# Side-chain changes in a minibinder for an ASCH domain protein

The target, an ASCH domain-containing protein from Bacilli: MTISLLISIYPRHWAVIKNRKKNFEFRPWNISSEKTIDLWVYETSPTKALKYKLIVAPAIIELSKTQHYFMSDELFYQYIDEGKYAYEIIGLEYLETPIELKELKKMGVTAPQNFAYLNKYNELQEKLKKAETKKLF

The starting binder, a 91-residue minibinder: MTPEEKARALRELEARLQELSDAGSWAPAVYSDDPEDAQDFEQFNRDYLEDILEDYPGLDPGVLAAFRRRWTALAARIVADIRARYAAKQQ

Backbone model:
């Protein structure tokens, strides 16, 4: 069973993620999973819409010697020392039709300050199962 | 608006303030070294406040104004803390 979360990300990060120049999403929470996690992203103002999904690996706090990342090991461990968990971004899909905040609110969904489990929002979950997405990587 | 509906609305608004207070510990901007993230957090919470208030058109304007003041002050304190943390790292 794949864990799916709803999170918020600022608009300026879209380009770096799309161009694969951001390898990790750092968050102060640790979601226990042995499988990939789906992070559905509400993109904040001015976009104000659920726009894309990140597919991330389970959280790590230690780098593997076999990987080459866009960020330095030093910066990675600085974030870990600050209490963050690193979710490697391994896939990116975007919605052909973003779901605007007004539509989200009609389904009882609010933009999360932190995160929300997607299964809290049954109508949104069903809509996303049927939504057309386009894979970028 | 019934007294029960008003009481529920007030509890919901207090929960939103608590959610914002908690964000001062967990929001992405709190852990960022990028000064633009503090600005993004500030803008997000200005817009989020307006989105929240749209759900309560039946509440007394004075109550809504008081909530707006509390929200704005708390968000500003959190932004100030984020910017202070960034400034400390530049030394």
């Amino acid at each position: 069973m794949t864990i799916s979360l709803l999170i918020s990300i600022y608009p300026r990060h879209w380009a770096v993620i799309k161009n694969r120049k951001k390898n990790f999403e750092f968050r102060p929470w640790n979601i226990s999973s042995e499988k990939t996690i789906d992070l559905w992203v509400y993109e904040t103002s001015p976009t104000k819409a659920l726009k894309y999904k990140l597919i991330v690996a389970p959280a790590i706090i230690e780098l593997s010697k076999t990987q080459h990342y866009f960020m330095s090991d030093e910066l990675f461990y600085q974030y870990i020392d600050e209490g963050k968990y690193a979710y490697e971004i391994i896939g990116l899909e975007y919605l052909e039709t973003p779901i605007e905040l007004k539509e989200l609110k009609k389904m009882g969904v609010t933009a999360p300050q932190n995160f929300a489990y997607l299964n809290k929002y049954n109508e949104l979950q069903e809509k996303l199962k049927k939504a057309e997405t386009k894979k970028l990587f | 608006m019934t007294p029960e509906e008003k009481a529920r609305a007030l509890r919901e608004l207090e929960a939103r303030l608590q959610e914002l207070s908690d964000a001062g510990s967990w929001a992405p901007a709190v852990y960022s070294d990028d000064p633009e993230d503090a600005q993004d957090f500030e803008q997000f919470n200005r817009d989020y406040l307006e989105d929240i208030l749209e759900d309560y058109p039946g509440l007394d304007p004075g109550v809504l104004a008081a909530f707006r003041r509390r929200w704005t002050a708390l968000a500003a304190r959190i932004v100030a803390d984020i910017r202070a943390r960034y400034a400390a790292k530049q030394q």

The site combined charged and uncharged surfaces. Target R12 faced binder D34, in a loop, and E36, D37 and D40, in helix 2. Further along that helix, binder F44 rested against target T44, A111 and Q113, while binder E54 and D55 paired with target K105. Binder helix 1 reached target P28, Q113 and N114, and helix 3 reached target E82.

Nothing was tested at the bench: all structures and binding effects here are model predictions. Changes always refer to the binder, and each variant was compared with its parent, the best design up to that point.

## A23D + D34F + D37G + D47A

The predicted binding outlook was negative. The variant could not be placed reliably on the target, so its new contacts were unknown. In the parent, D34 and D37 formed salt bridges with target R12, D47 hydrogen-bonded to target S45, and A23 grazed target Q113. Losing acids near the arginine was a plausible cause, though no single change was isolated.

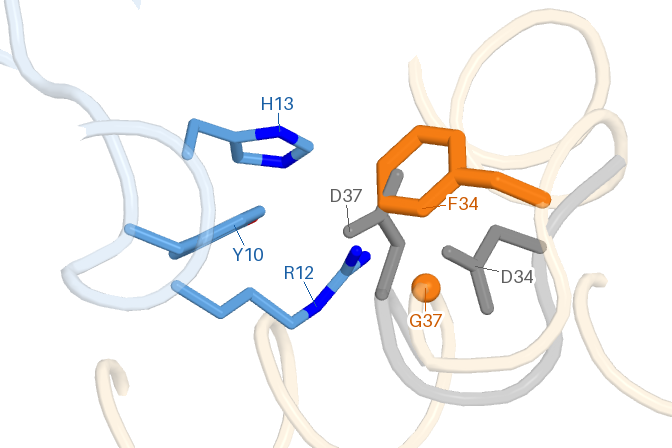
D34F and D37G overlaid on the parent's pose near target Y10, R12 and H13, with old side chains gray, new ones orange and target residues blue. The close-ups each come from a single predicted structure, whose polar contacts are dashed; the text follows the consensus of the predictions, so the two can differ.

## R16Q + A29E + Y31L + N45F

This variant behaved as a compromised binder in the model, with no dependable placement. R16 and A29 had contributed little contact, but Y31 had leaned on target E82 and K84, and N45 had hydrogen-bonded to target Q113. A phenylalanine side chain cannot make that bond, which may have been part of the cost.

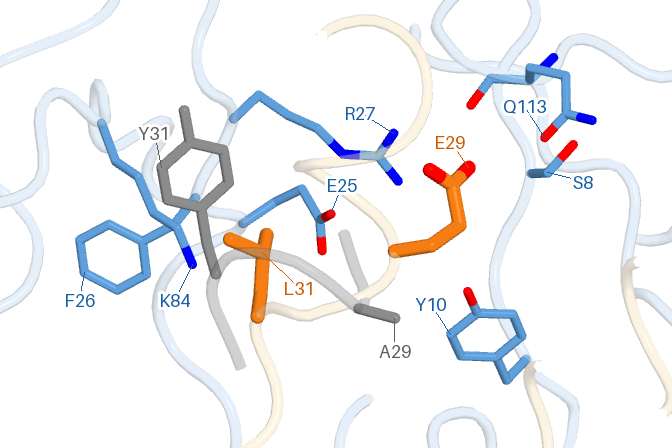
Y31L and A29E overlaid on the parent's pose, with target Y10, F26, R27 and K84.

## E19D + E54F + D55T + R85H

The takeaway was that predicted binding deteriorated. No trustworthy complex emerged. E19, which had touched target Q113, was shortened, and the other changes removed the charges that paired E54 and D55 with target K105 and R85 with target E82. Their individual costs could not be separated.

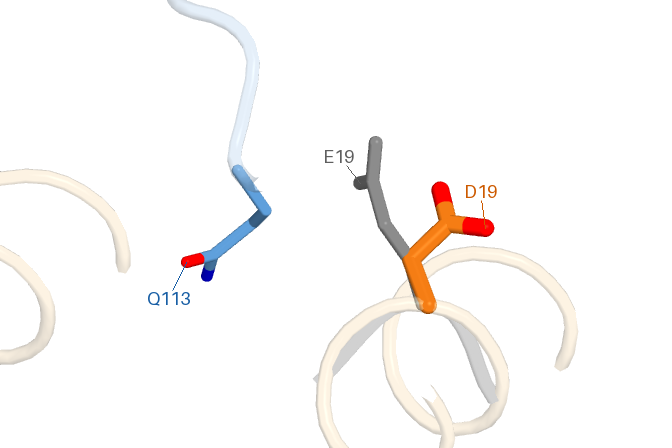
E19D overlaid on the parent's pose beside target Q113.

## A23Q + D40E + F41M + D47Y

The computed outlook was unfavorable, and the binding arrangement was uncertain. A23 and F41 had been marginal to the interface. D40E preserved the charge facing target R12, whereas D47Y put a bulky ring where an acid had hydrogen-bonded to target S45. The old contacts did not identify the cause.

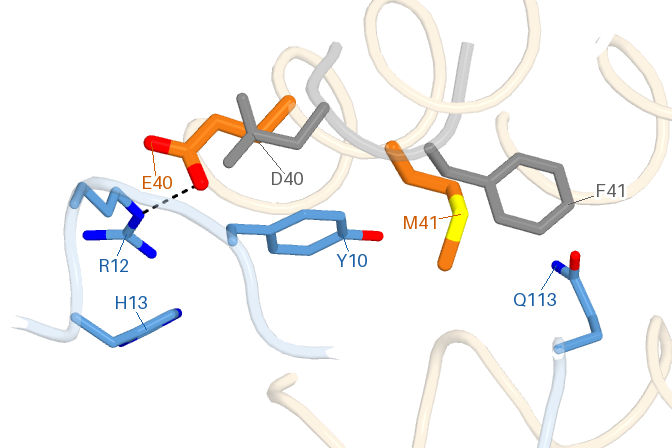
D40E and F41M with target Y10, R12, H13 and Q113.

## D40R

D40R was modelled as a weaker binder, without a reliable position on the target. D40 had lain against target Y10 and formed a salt bridge with target R12. Reversing its charge probably turned that attraction into repulsion.

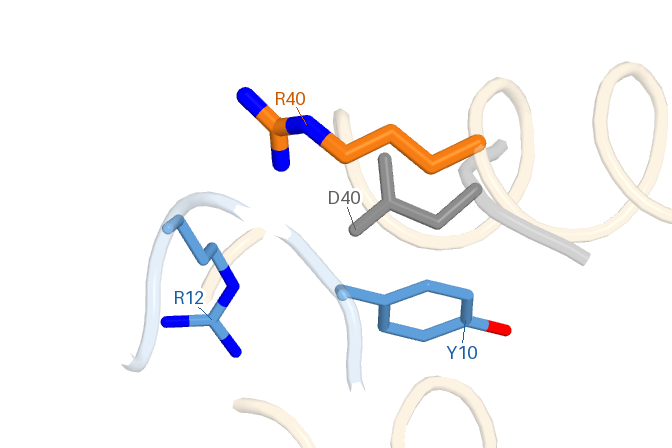
D40R beside target Y10 and R12.

## G24A + Y31F + N45Q + D47S

Here predicted binding improved greatly, and the variant became the parent. Loop residue 31, now without its hydroxyl, moved from target E82 and K84 to target Y10 and H13, whose rings can suit a phenylalanine. In helix 2, Q45 kept the hydrogen bond to target Q113, and S47 bonded to target K48 in place of S45. A24 made no lasting contact, although alanine generally favors a helix more than glycine does.

Elsewhere, binder E19 gained a hydrogen bond to the backbone of target Q113, and binder Y48 and D55 settled against target A111 and K105, respectively. Binder F44 lost touch with target Q113. The credit belonged to the changes as a set.

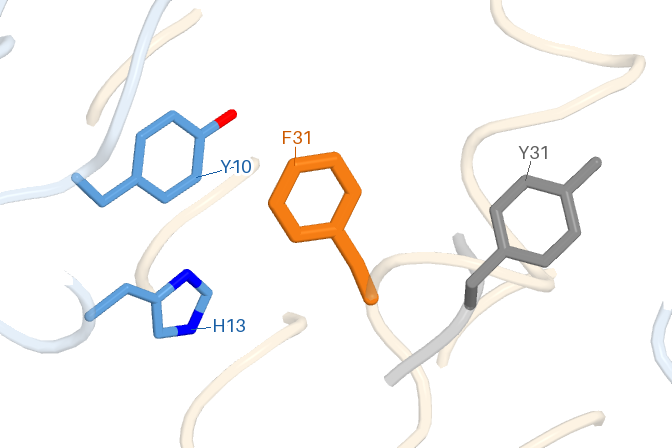
Y31F near target Y10 and H13, with the old binder overlaid on the new pose.

## A29V

The predicted outlook was positive, and V29 was carried forward. In the parent, this helix 1 position hydrogen-bonded through its backbone to target K84. Valine kept the bond and added side-chain contact with the same lysine. Much of a lysine side chain is hydrocarbon, so a compact nonpolar neighbor probably suited it.

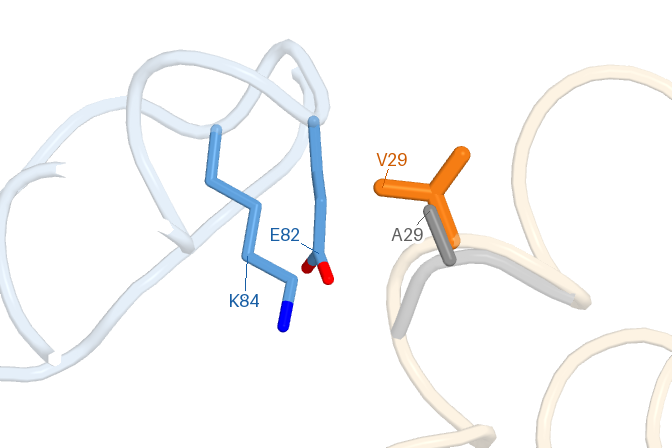
A29V beside target E82 and K84.

## D34F

D34F behaved as a poorer binder in the prediction. The aspartate's salt bridge to target R12 disappeared, and the phenylalanine found no stable contact. Binder D37 also lost its bridge to R12, suggesting that these acids held the arginine in position together.

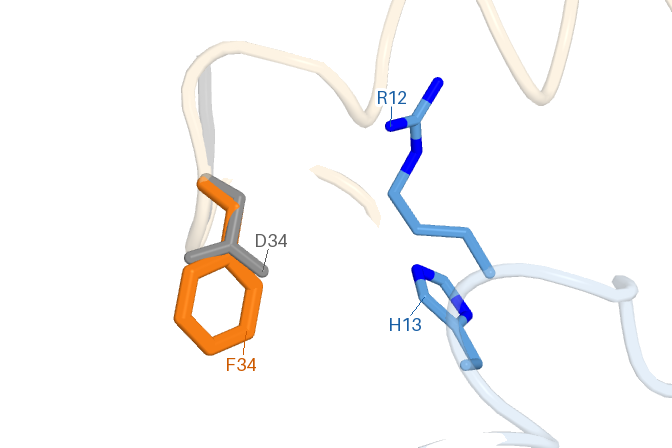
D34F near target R12 and H13.

## E19K + V29H + V30R + D40Y

The takeaway was a large fall in predicted binding. The binder shifted on the target. K19 still touched target Q113 but lost the hydrogen bond to its backbone, H29 left target K84 for Y79, and R30 gave up valine's contact with target P28. Y40 hydrogen-bonded to target R12 but could not form a salt bridge.

Binder W26 also parted from target Q113 and N114. New bonds from binder R16 and S25 evidently did not compensate.

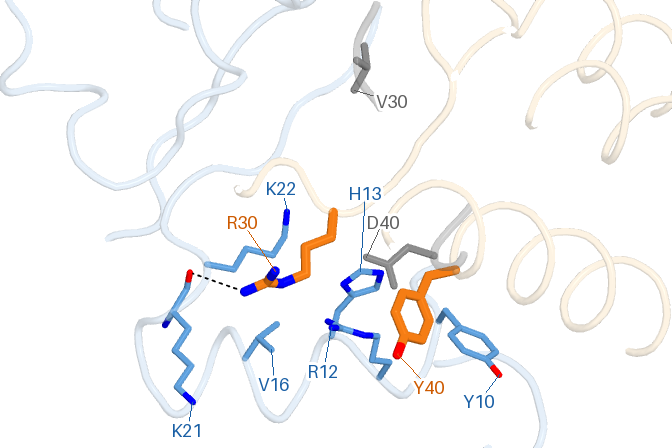
V30R and D40Y near target Y10, R12, H13 and K22, with the old binder overlaid on the new pose.

## E19F + L20P + D34L + D55E

The computed outlook was strongly negative, and no convincing complex was found. E19F removed the group that bonded to target Q113, and D34L removed a partner of target R12. D55E kept the charge facing target K105. L20 had scarcely met the target, but proline there could have disrupted helix 1.

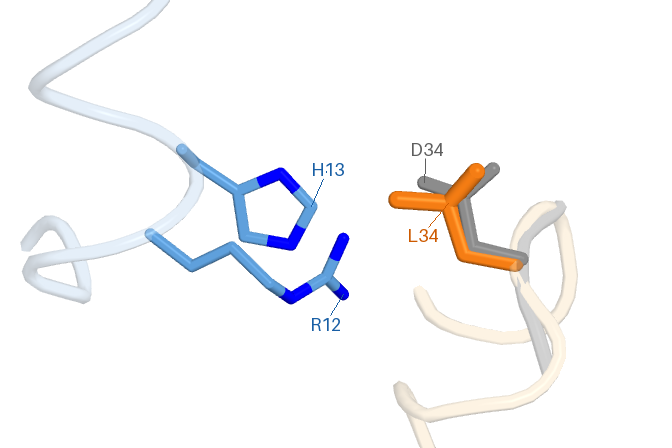
D34L overlaid on the parent's pose near target R12 and H13.

## V29K

V29K came out as a weaker binder in the model. The backbone hydrogen bond to target K84 survived, but the side-chain contact was lost. Since alanine also lacked that contact and also trailed valine, nonpolar packing seemed the likely advantage. Placing one lysine near another may have added a penalty.

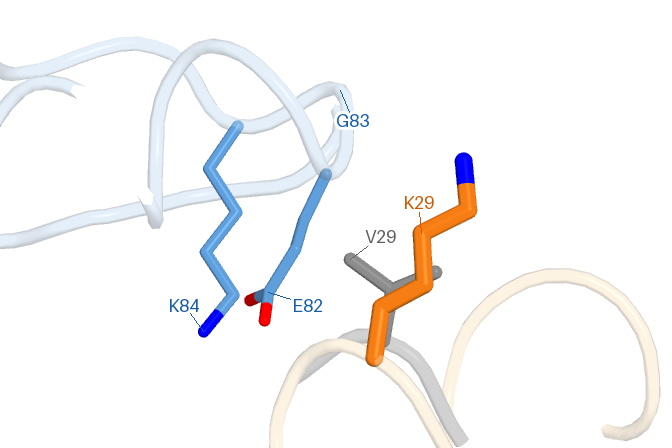
V29K beside target E82, G83 and K84.

## D40E

Predicted binding held steady, and the parent kept D40. Glutamate preserved the contact with target Y10 and the salt bridge to target R12. Both it and binder D34 also nestled against the arginine, with no clear benefit. Set beside D40R, this suggested that charge mattered more here than exact length.

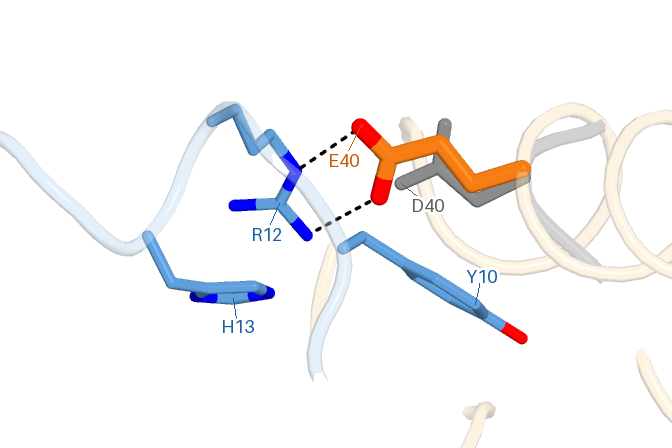
D40E with target Y10, R12 and H13.

## D37L

The predicted outlook was sharply negative. D37 had formed a salt bridge with target R12 and a hydrogen bond with target H13, whereas leucine merely rested against the histidine. Binder D34 lost its bridge to R12 too. This mirrored D34F and supported the inference that the two aspartates worked as a unit.

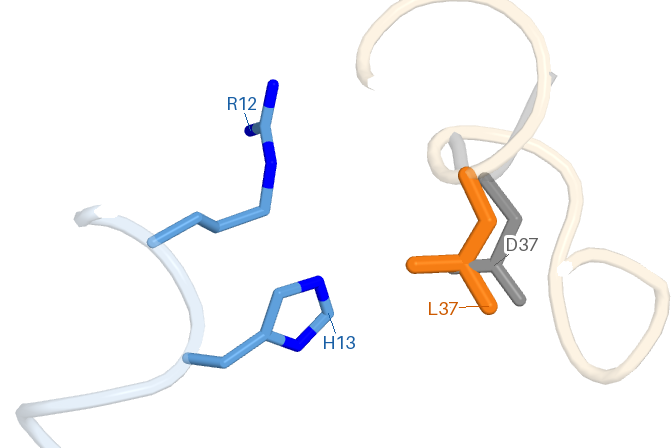
D37L near target R12 and H13.

## Y48H

Y48H was modelled as an improved binder and became the parent. The tyrosine in helix 2 had touched target A111 and Q113 and hydrogen-bonded to the A111 backbone. Histidine kept only the packing against A111, while binder D34 drew closer to target R12. The smaller ring may have fitted more easily, but the contacts did not explain the gain.

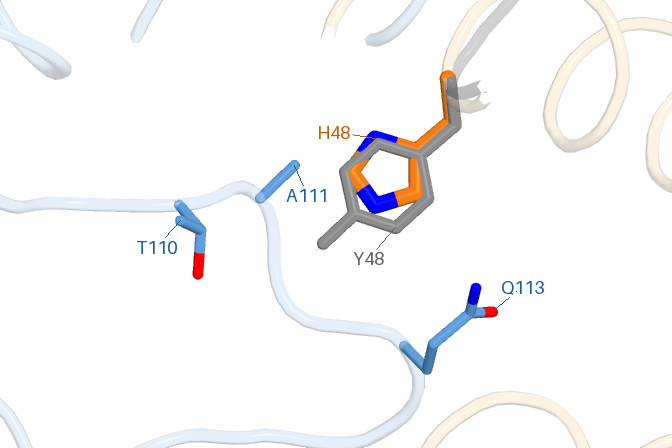
Y48H beside target T110, A111 and Q113.

## V30M + D40E + F44Y + D55W

The takeaway was a decline in predicted binding. M30 spread from target P28 onto F26, R27 and K84, and E40 kept the aspartate's contacts. However, Y44 and binder H48 both lost target A111, and binder V29 lost its backbone bond to target K84.

W55 touched target K105 without a salt bridge, and binder E54 lost its bridge as well. D40E alone had been neutral in an earlier parent, so the cost more likely lay among the other changes.

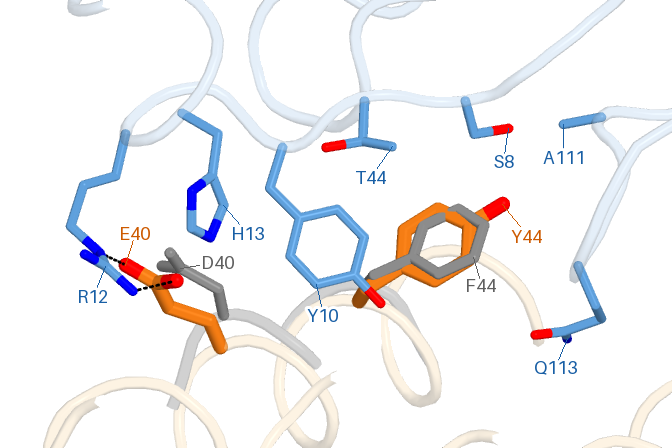
F44Y and D40E with target Y10, R12, T44 and A111.

## E19P + L20G + F44L + R85W

The computed outlook was very poor, and the model could not settle on a placement. F44 had covered target Y10, T44 and A111, and E19 had touched target Q113, while L20 and R85 were peripheral. Proline followed by glycine could have destabilized helix 1, so the result said little about leucine at 44.

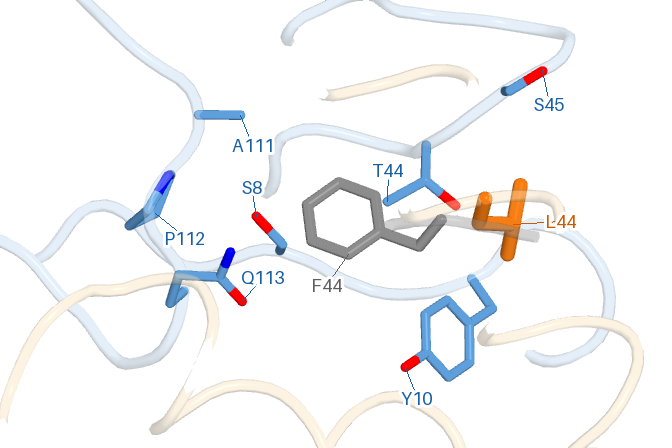
F44L overlaid on the parent's pose near target Y10, T44 and A111.

## L20R + D34E + D40N + D55E

This variant behaved as a severely compromised binder in the prediction, with no credible bound arrangement. D40N removed a charge facing target R12, while D34E and D55E lengthened acids paired with target R12 and K105. L20R added a charge where leucine had only brushed target Q113. Disturbance around R12 was one possible explanation.

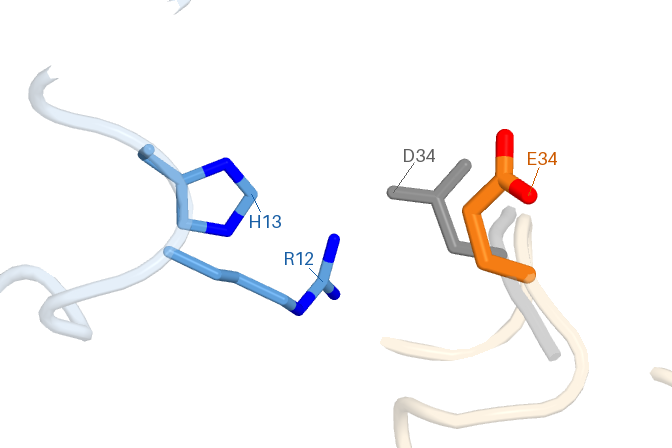
D34E overlaid on the parent's pose near target R12 and H13.

## Q43R + F44V + S47A + K89R

Predicted binding stayed about level, and the parent was retained. V44 kept target Y10 and T44 but lost A111, as did binder H48, and binder D34 sat less snugly against target R12. A47 remained marginal, and R89 preserved the salt bridge to target E82.

R43 gained a hydrogen bond to the backbone of target S45, and binder E19 and D33 gained bonds to target Q113 and Y79, respectively. These gains may have offset the losses.

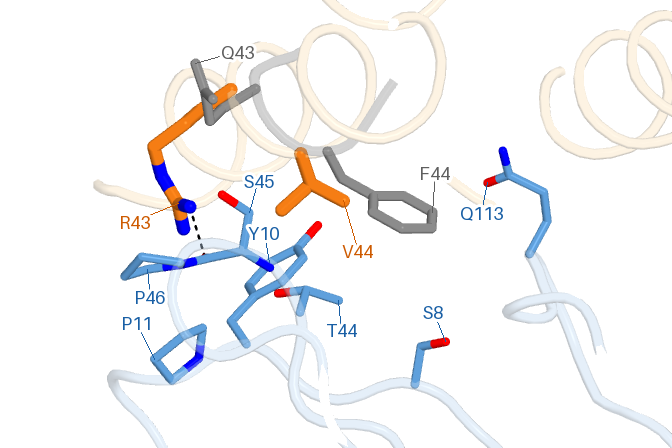
F44V and Q43R with target Y10, T44, S45 and P46.

## E19D + E36L + F44N + R85D

The predicted outlook was heavily negative. D19 and L36 still touched target Q113 and R12, respectively, and D85 lost a faint contact with target E82. N44 stayed against target Y10 and hydrogen-bonded to target T44 and the S45 backbone, but both it and binder H48 lost target A111.

Binder V29 and D40 also lost some packing, while binder F31, D37 and F41 gained contacts around target Y10 and H13. Burying a polar amide at 44, or removing an acid near R12, may have cost more than the new contacts repaid.

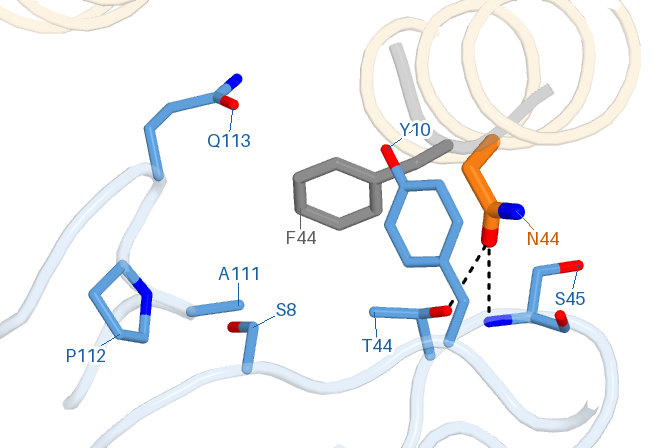
F44N with target Y10, T44, S45 and A111.

## The resulting design

The best design carried G24A + A29V + Y31F + N45Q + D47S + Y48H. Its predicted binding was far better than that of the starting binder, and its interface was modelled with confidence.

Its sequence: MTPEEKARALRELEARLQELSDAASWAPVVFSDDPEDAQDFEQFQRSHLEDILEDYPGLDPGVLAAFRRRWTALAARIVADIRARYAAKQQ

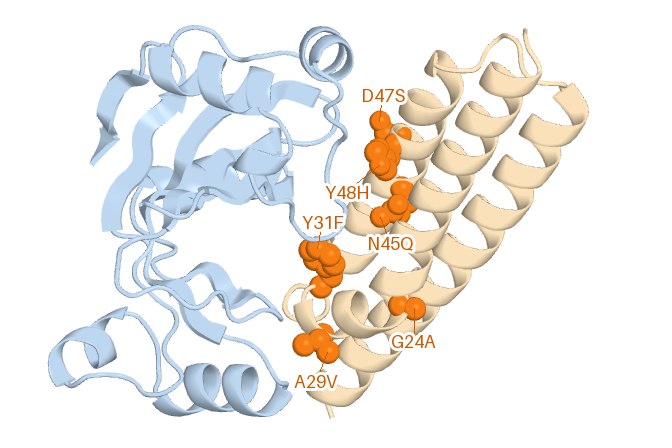
The final complex, with the target pale blue, the binder pale orange and side chains differing from the start shown as orange spheres.

## What this target wants

The predictions most clearly favored acids around target R12, at binder positions 34, 37 and 40. Aspartate suited each, and glutamate was tolerated at 40. They also favored a compact nonpolar valine at 29 against target K84, and histidine over tyrosine at 48 beside target A111.

Other preferences were less certain because they came from combined changes. The model favored phenylalanine at 31 and a nonpolar residue at 44, both against target Y10, together with glutamine at 45 bonding to target Q113. Binder E54 and D55 supplied acids for target K105. Binder E19, W26 and V30 covered the surface around target Q113 and P28, while binder D33, D51 and K89 paired with target K84, K48 and E82, respectively.

The predictions argued against hydrophobic replacements at 34 or 37, arginine at 40 and lysine at 29, and more tentatively against proline in helix 1. Extra contacts did not reliably improve predicted binding. The model favored keeping the charge pairing at target R12 intact while refining the fit around it.